Student: Which surface does the binder cover? The target is a CheY-like response regulator receiver domain from Euryarchaeota, and the binder is a 72-residue minibinder.

Target: MAEHKGDVMIVDDDAHVRIAVKTILSDAGFHIISADSGGQCIDLLKKGFSGVVLLDIMMPGMDGWDTIRAILDNSLEQGIAIVMLTAKNAPDAKMIGLQEYVVDYITKPFDNEDLIEKTTFFMGFVRNQTGNGTTTE

Starting binder: SDEEKEDLKEFLRKMVKYLRKKLEAGEVPGQVRLAERVIPMLDKNEEMFEGDEELKKLREQIKELREELKAQ

Modelled complex:
Amino acid sequence: MAEHKGDVMIVDDDAHVRIAVKTILSDAGFHIISADSGGQCIDLLKKGFSGVVLLDIMMPGMDGWDTIRAILDNSLEQGIAIVMLTAKNAPDAKMIGLQEYVVDYITKPFDNEDLIEKTTFFMGFVRNQTGNGTTTE
Amino acid sequence: SDEEKEDLKEFLRKMVKYLRKKLEAGEVPGQVRLAERVIPMLDKNEEMFEGDEELKKLREQIKELREELKAQ
């Protein structure tokens, strides 16, 4: 039985970001899986992922907002909390109707403690929304 | 149960603190929707709130924070 703080998916086309997030959050006790695209994110969600999704906005082809739309179109929003990774908090027309599915934003380059704090907090949120059915028991 | 009440209190205390921090920072309005996702959970557990003044206070604080965040 693995003892960890919960599952995190990092979705970012930049390998340096994926490695940094994995290092930081694994050291903090989380289990991390990676997606290098919105499409891979969808594939992993379809396999039953539950937890915190750290989703990059600026990805080629299928960007972060496109990815959220695909999550909704496939009814994959249950059991996850989506935190967007952004260079800035500028409004984007693509976000119309999608904002309610984003629980927070983290500005890149990110602060290690801010990343850990928000991931920890929203992992708690996910557990309270799902009735705590993903570990023990 | 008392354990379930204490877990809910701890979660709500953290949620109130988080939402106040966001309100003070003037950050992205998506936090209105976060509060709105919590409120149905609170309404669903109405009987758990009977006789527990801290739970009642936390519930009202979240509803107030939702409205204050909407005003931004």
């Amino acid at each position: 039985m693995a003892e960890h703080k919960g599952d995190v998916m990092i979705v970012d086309d930049d390998a340096h970001v994926r490695i940094a997030v994995k290092t930081i959050l694994s050291d903090a006790g989380f289990h991390i899986i990676s997606a290098d695209s919105g499409g891979q994110c969808i594939d992993l969600l379809k396999k039953g992922f539950s937890g915190v999704v750290l989703l990059d906005i600026m990805m080629p082809g299928m960007d972060g907002w496109d990815t959220i739309r695909a999550i909704l179109d496939n009814s994959l929003e249950q059991g996850i909390a989506i935190v967007m990774l952004t260079a800035k908090n500028a409004p984007d027309a693509k976000m119309i109707g999608l904002q309610e599915y984003v629980v927070d934003y983290i500005t890149k380059p990110f602060d290690n403690e801010d990343l850990i704090e928000k991931t920890t907090f929203f992992m708690g949120f996910v557990r309270n929304q799902t009735g705590n059915g993903t570990t023990t028991e | 149960s008392d354990e379930e009440k204490e877990d809910l209190k701890e979660f709500l205390r953290k949620m109130v603190k988080y939402l106040r921090k966001k309100l003070e920072a003037g950050e992205v309005p998506g936090q209105v929707r976060l509060a709105e996702r919590v409120i149905p959970m609170l309404d669903k557990n109405e009987e758990m709130f009977e006789g527990d003044e801290e739970l009642k206070k936390l519930r009202e604080q979240i509803k107030e924070l939702r409205e204050e965040l909407k005003a931004q």

Tutor: It covers a target helix bearing Phe121, Phe122, Phe125 and Asn128, plus a neighboring stretch from Glu100 to Asp104. The binder meets this surface with its first two helices. All structures here are models, and every effect on binding is a prediction drawn from them.

Student: What does Tyr18His do in the binder's first helix?

Tutor: The design ranks far better and becomes the parent sequence. Tyr18 packs against the target's Asp104, Phe121 and Phe122 and hydrogen-bonds to Asp104. His18 keeps the packing without that bond. Elsewhere, the binder's Arg37 gains a hydrogen bond to target Gln129, and its Lys22 escapes the like charge of target Lys118. The smaller ring may let the helices settle more comfortably.

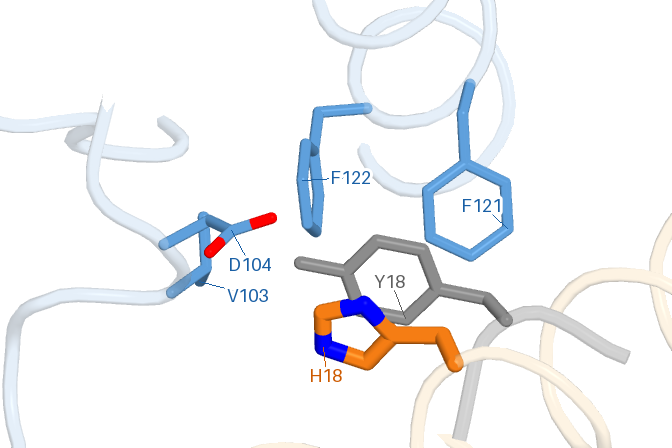
Tyr18His, with the old side chain in gray, the new one in orange, and target Val103, Asp104, Phe121 and Phe122 in blue. The close-ups each come from a single predicted structure, whose polar contacts are dashed; a bond that most other predictions lack is treated as absent in the text.

Student: And Phe11Tyr, in the same helix?

Tutor: It scores below the parent sequence, so Phe11 stays. Both rings lie against the target's Gly124, Phe125 and Asn128, but tyrosine loses contact with Phe121. Its hydroxyl may be awkward to accommodate in this setting.

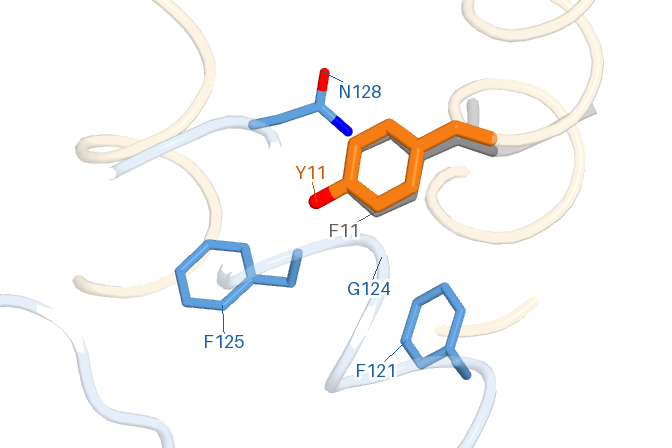
Phe11Tyr beside target Phe121, Gly124, Phe125 and Asn128.

Student: What about Leu34Phe in the second helix?

Tutor: This design is a poorer predicted binder and is dropped. Leucine packs against target Phe125, while phenylalanine also reaches Val103, Phe121 and Phe122. The binder's Met41 gains contact with target Gln129, but Arg37 loses its hydrogen bond there. Broader packing does not guarantee a gain.

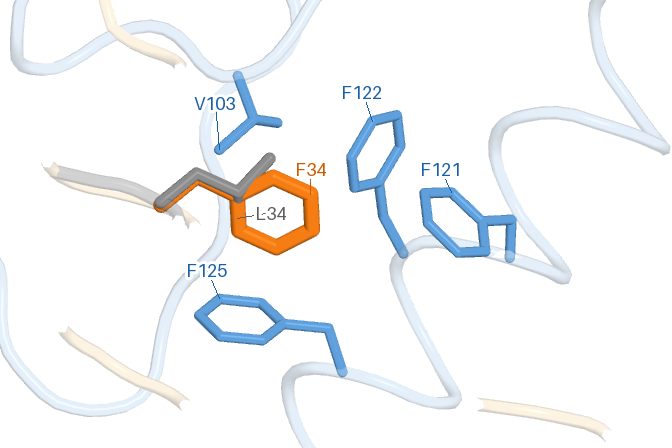
Leu34Phe with target Val103, Phe121, Phe122 and Phe125.

Student: How does Lys17Glu/Pro40Lys/Asn45Gln fare?

Tutor: It ranks better, and all three edits carry forward. None of the old side chains has a steady target contact, nor does Glu17. Lys40 only grazes target Glu137, Gln45 brushes Asn132, and the binder's Arg37 loses its side-chain bond to Gln129. These contacts hardly explain the gain. Removing a proline may steady the second helix, but no edit can be credited alone.

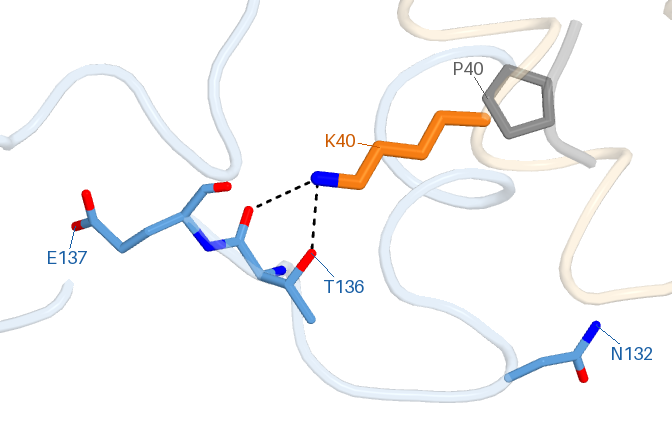
Pro40Lys near target Asn132, Thr136 and Glu137.

Student: What does Leu34Phe do on this parent sequence?

Tutor: Here the design is expected to be a stronger binder, and Phe34 is kept. The ring again extends from target Phe125 to Val103, Phe121 and Phe122. This time the binder's Phe11 gains contact with Phe121 and its Gln45 hydrogen-bonds to the backbone of Asn128, although a backbone hydrogen bond between Arg37 and target Gln129 disappears. The preceding edits may help the binder accommodate the larger ring, so the same edit can have opposite effects in different backgrounds.

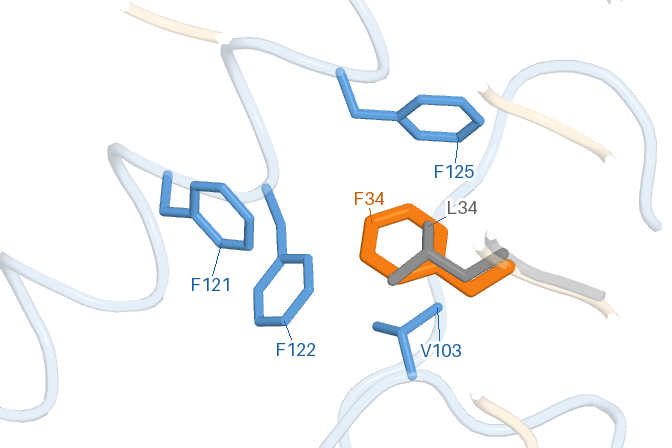
Leu34Phe among target Val103, Phe121, Phe122 and Phe125.

Student: And Leu8Phe/Phe11Leu/Gly30Lys?

Tutor: That ranks far worse, with no reliable bound arrangement. In the parent sequence, Leu8 skims target Asn128, Phe11 covers Phe121, Gly124 and Phe125, and the loop residue Gly30 makes a backbone hydrogen bond to Glu100. Losing the ring or crowding the loop could each be costly.

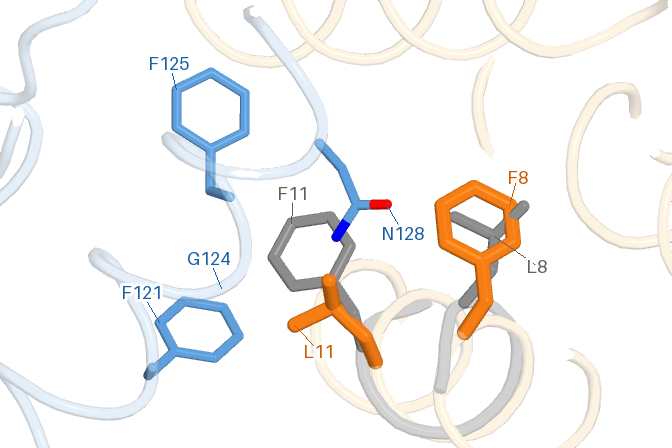
Phe11Leu and Leu8Phe with target Phe121, Gly124, Phe125 and Asn128.

Student: What happens with Glu4Asp/Phe11Tyr/Glu50Lys?

Tutor: It scores about level with the parent sequence, which stays. Asp4 gives up faint contacts with the target's tail, and position 50 has no steady contact either way. Tyr11 retains the packing of Phe11 and adds hydrogen bonds to the backbone of target Phe121 and Phe125. That may make its hydroxyl tolerable here, though the accompanying edits could mask a cost.

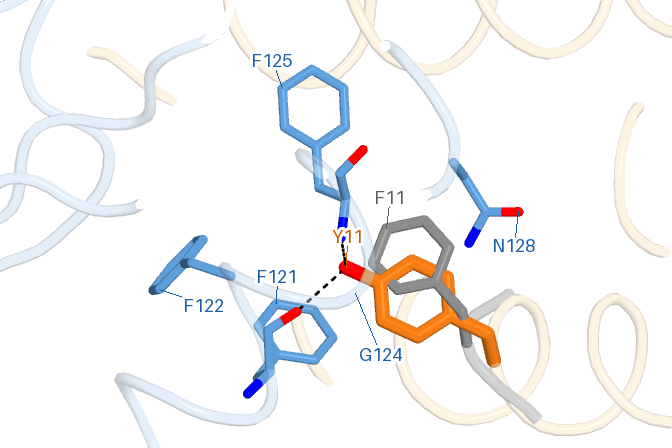
Phe11Tyr against target Phe121, Gly124, Phe125 and Asn128.

Student: How about Glu4Leu/Gly30Leu/Phe34Leu?

Tutor: The design is a much poorer predicted binder, and it shifts on the target. Leu4 packs against target Asn132. Leu30 meets Asp104 and Tyr105, replacing glycine's bond to Glu100, and Leu34 keeps only Phe122 from the ring's former pocket. The binder's Lys22 also loses its salt bridge to Asp104. A bulkier loop and a smaller anchor plausibly unseat the interface together.

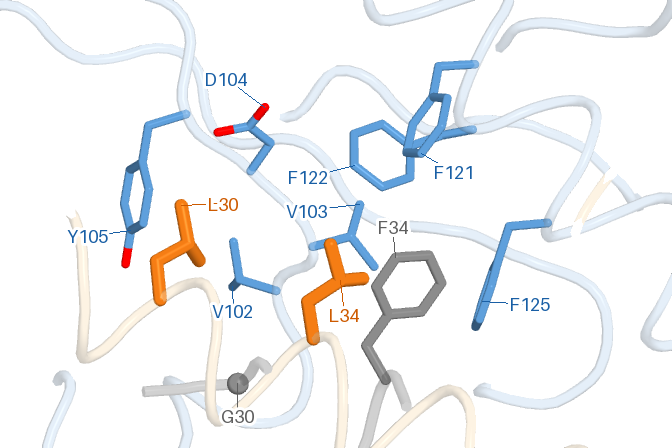
Phe34Leu and Gly30Leu with target Val103, Asp104, Tyr105, Phe122 and Phe125.

Student: Does Asp43Glu change anything?

Tutor: It ranks about the same and is not adopted. Neither side chain at this second-helix position touches the target steadily, and the charge is unchanged.

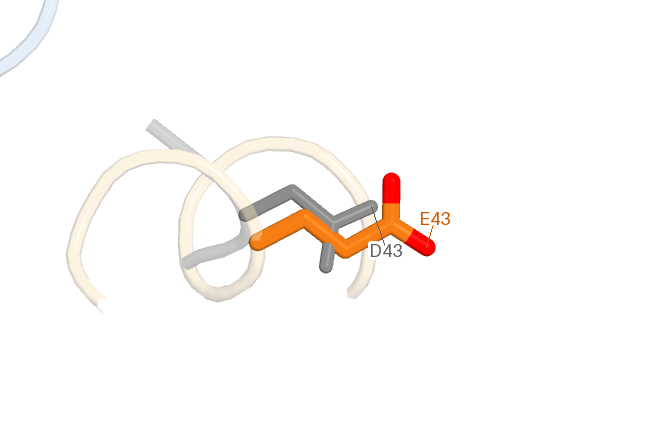
Asp43Glu, with no target residue close enough to draw.

Student: And Met15Trp/Val38Ala/Gln45Glu?

Tutor: This scores far below the parent sequence, and its placement is uncertain. Originally, Met15 packs against target Phe121, Val38 rests on Phe125, and Gln45 bonds to the backbone of Asn128. Tryptophan may crowd the site, alanine may leave a gap, and glutamate cannot donate that hydrogen bond. Their separate contributions are unknown.

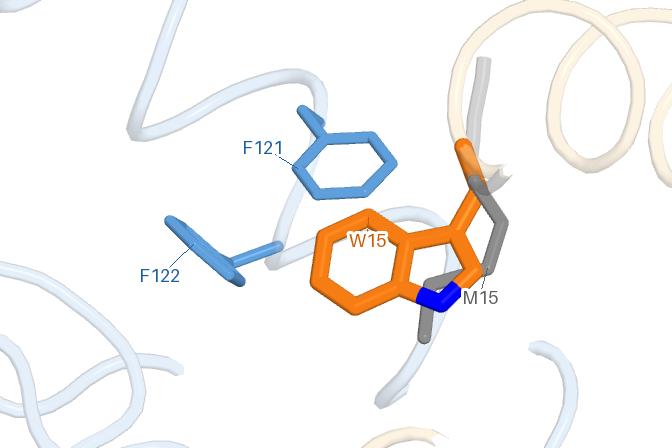
Met15Trp, laid onto the earlier design's pose, beside target Phe121 and Phe122.

Student: What does Met41Asp do?

Tutor: The design is expected to be a much weaker binder. Met41 reaches from the second helix to pack against target Asn128 and Gln129, whereas Asp41 scarcely reaches them. The binder's Gln45 also loses its bond to Asn128. Although these target residues are polar, they seem to suit a long, uncharged neighbor better than a short acid.

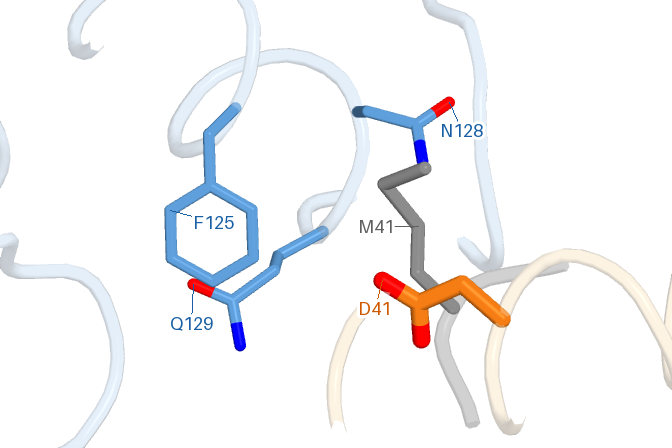
Met41Asp with target Phe125, Asn128 and Gln129.

Student: What about Arg37Glu, one turn back?

Tutor: It ranks far worse. Both side chains pack against target Phe125, but only arginine hydrogen-bonds to the backbone of Ile80. The bond from the binder's Gln45 to Asn128 goes too. This position probably needs a long hydrogen-bond donor, and an acid may also be unwelcome near target Glu77.

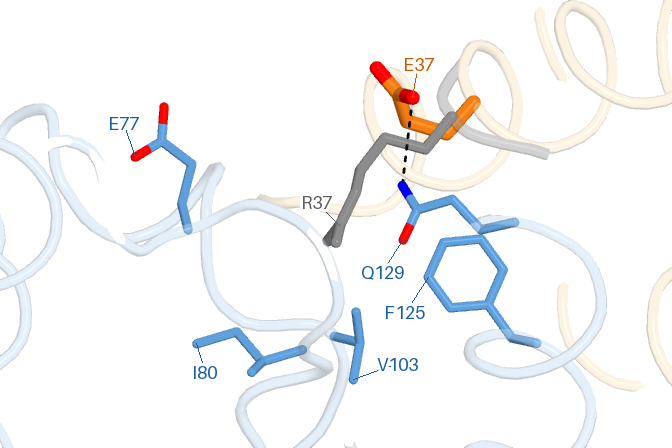
Arg37Glu with target Glu77, Ile80, Phe125 and Gln129.

Student: And Met15Glu?

Tutor: That design is a far poorer predicted binder, without a dependable pose. Met15 offers a flexible, nonpolar surface to target Phe121. Glutamate would put a charge against that ring, likely at the cost of shedding water with nothing to compensate.

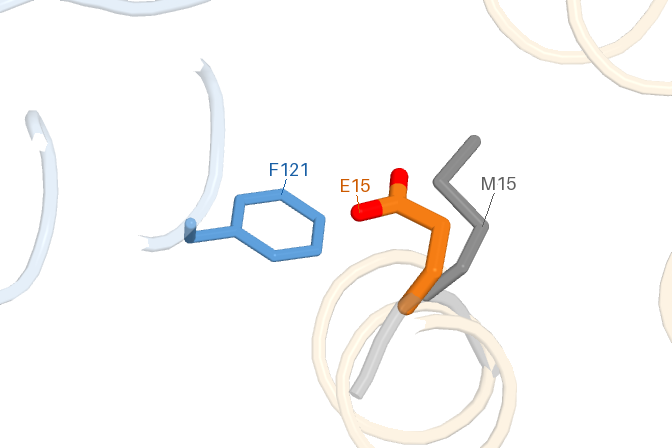
Met15Glu, laid onto the earlier design's pose, next to target Phe121.

Student: How does Asp7Glu/His18Phe/Pro29Ala fare?

Tutor: It scores far below the parent sequence. Position 7 has no steady target contact before or after, and Phe18 packs against target Phe121 and Phe122 just as histidine does. In the loop, Ala29 loses most of proline's contact with target Gln99. The contacts explain little of so large a drop. A looser loop could contribute, as could a larger ring at position 18, which would fit the tyrosine result.

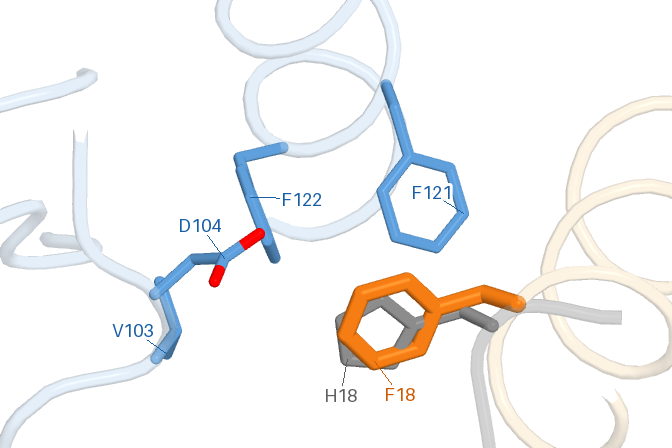
His18Phe with target Val103, Asp104, Phe121 and Phe122.

Student: What about Glu4Lys/Phe11His/Phe34Tyr?

Tutor: The design is expected to be a much weaker binder, and no convincing complex emerges. Glu4 only brushes the target's tail, but Phe11 and Phe34 both pack against target Phe121 and Phe125. Making both rings more polar may spoil that packing, though the charge reversal could matter too.

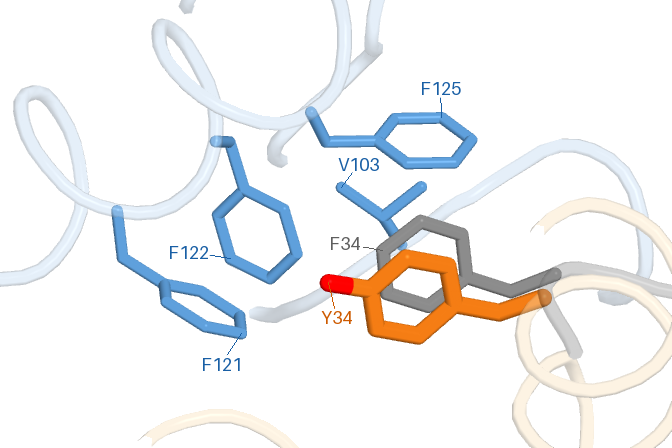
Phe34Tyr with target Val103, Phe121, Phe122 and Phe125.

Student: And Leu8Ser/Pro29Leu/Phe34Gln?

Tutor: It ranks far worse, with no trustworthy placement. The edits replace Leu8 at the fringe by target Asn128, Pro29 against Gln99, and Phe34 in its hydrophobic pocket. A polar amide seems ill suited to that pocket, but the other edits may also disturb the binder's fold.

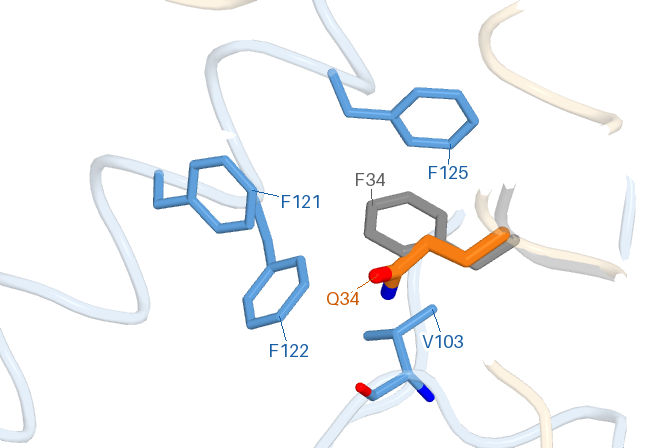
Phe34Gln, laid onto the earlier design's pose, among target Val103, Phe121, Phe122 and Phe125.

Student: What does Phe11Tyr/Gly30Tyr/Phe34Trp do?

Tutor: This is a much poorer predicted binder, and its pose is unresolved. Phe11 and Phe34, both packed against the target's phenylalanines, grow larger, as does Gly30 beside target Glu100. Tyr11 is tolerated in an earlier combination, so crowding at positions 30 or 34 is the likelier cause. Every design replacing Gly30 fares badly, though always alongside other edits.

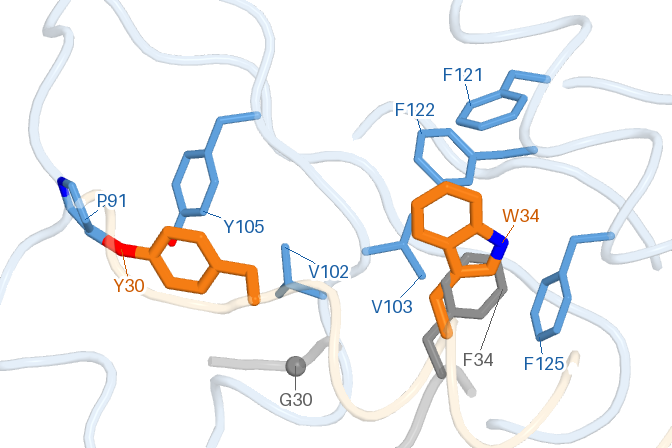
Phe34Trp and Gly30Tyr with target Val103, Tyr105, Phe121, Phe122 and Phe125.

Student: Which design is best overall?

Tutor: The one carrying Lys17Glu/Tyr18His/Leu34Phe/Pro40Lys/Asn45Gln. It ranks far better than the start, and its interface is predicted with confidence.

Final binder: SDEEKEDLKEFLRKMVEHLRKKLEAGEVPGQVRFAERVIKMLDKQEEMFEGDEELKKLREQIKELREELKAQ

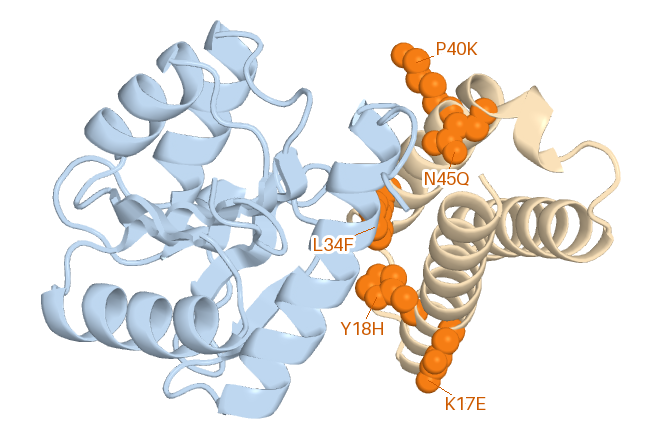
The final complex, with the target in pale blue, the binder in pale orange, and side chains differing from the start as orange spheres.

Student: So what does this target want from a binder?

Tutor: The predictions favor nonpolar cover for the target's Phe121, Phe122 and Phe125, supplied by the binder's Phe11, Met15, Val38 and Phe34, the last helping only once Glu17, Lys40 and Gln45 are present. They prefer compact histidine to tyrosine at binder position 18, a long donor such as Arg37 reaching the backbone of target Ile80, and Met41 along Asn128 and Gln129. Around the rim, the best model pairs Lys22 with target Asp104, Gln45 with Asn128, and the Pro29 and Gly30 loop with Gln99 and Glu100.

They most clearly disfavor acids at binder positions 15, 37 and 41. Less certainly, because the edits come in combinations, they argue against bulk at position 30 and polar or oversized side chains at position 34.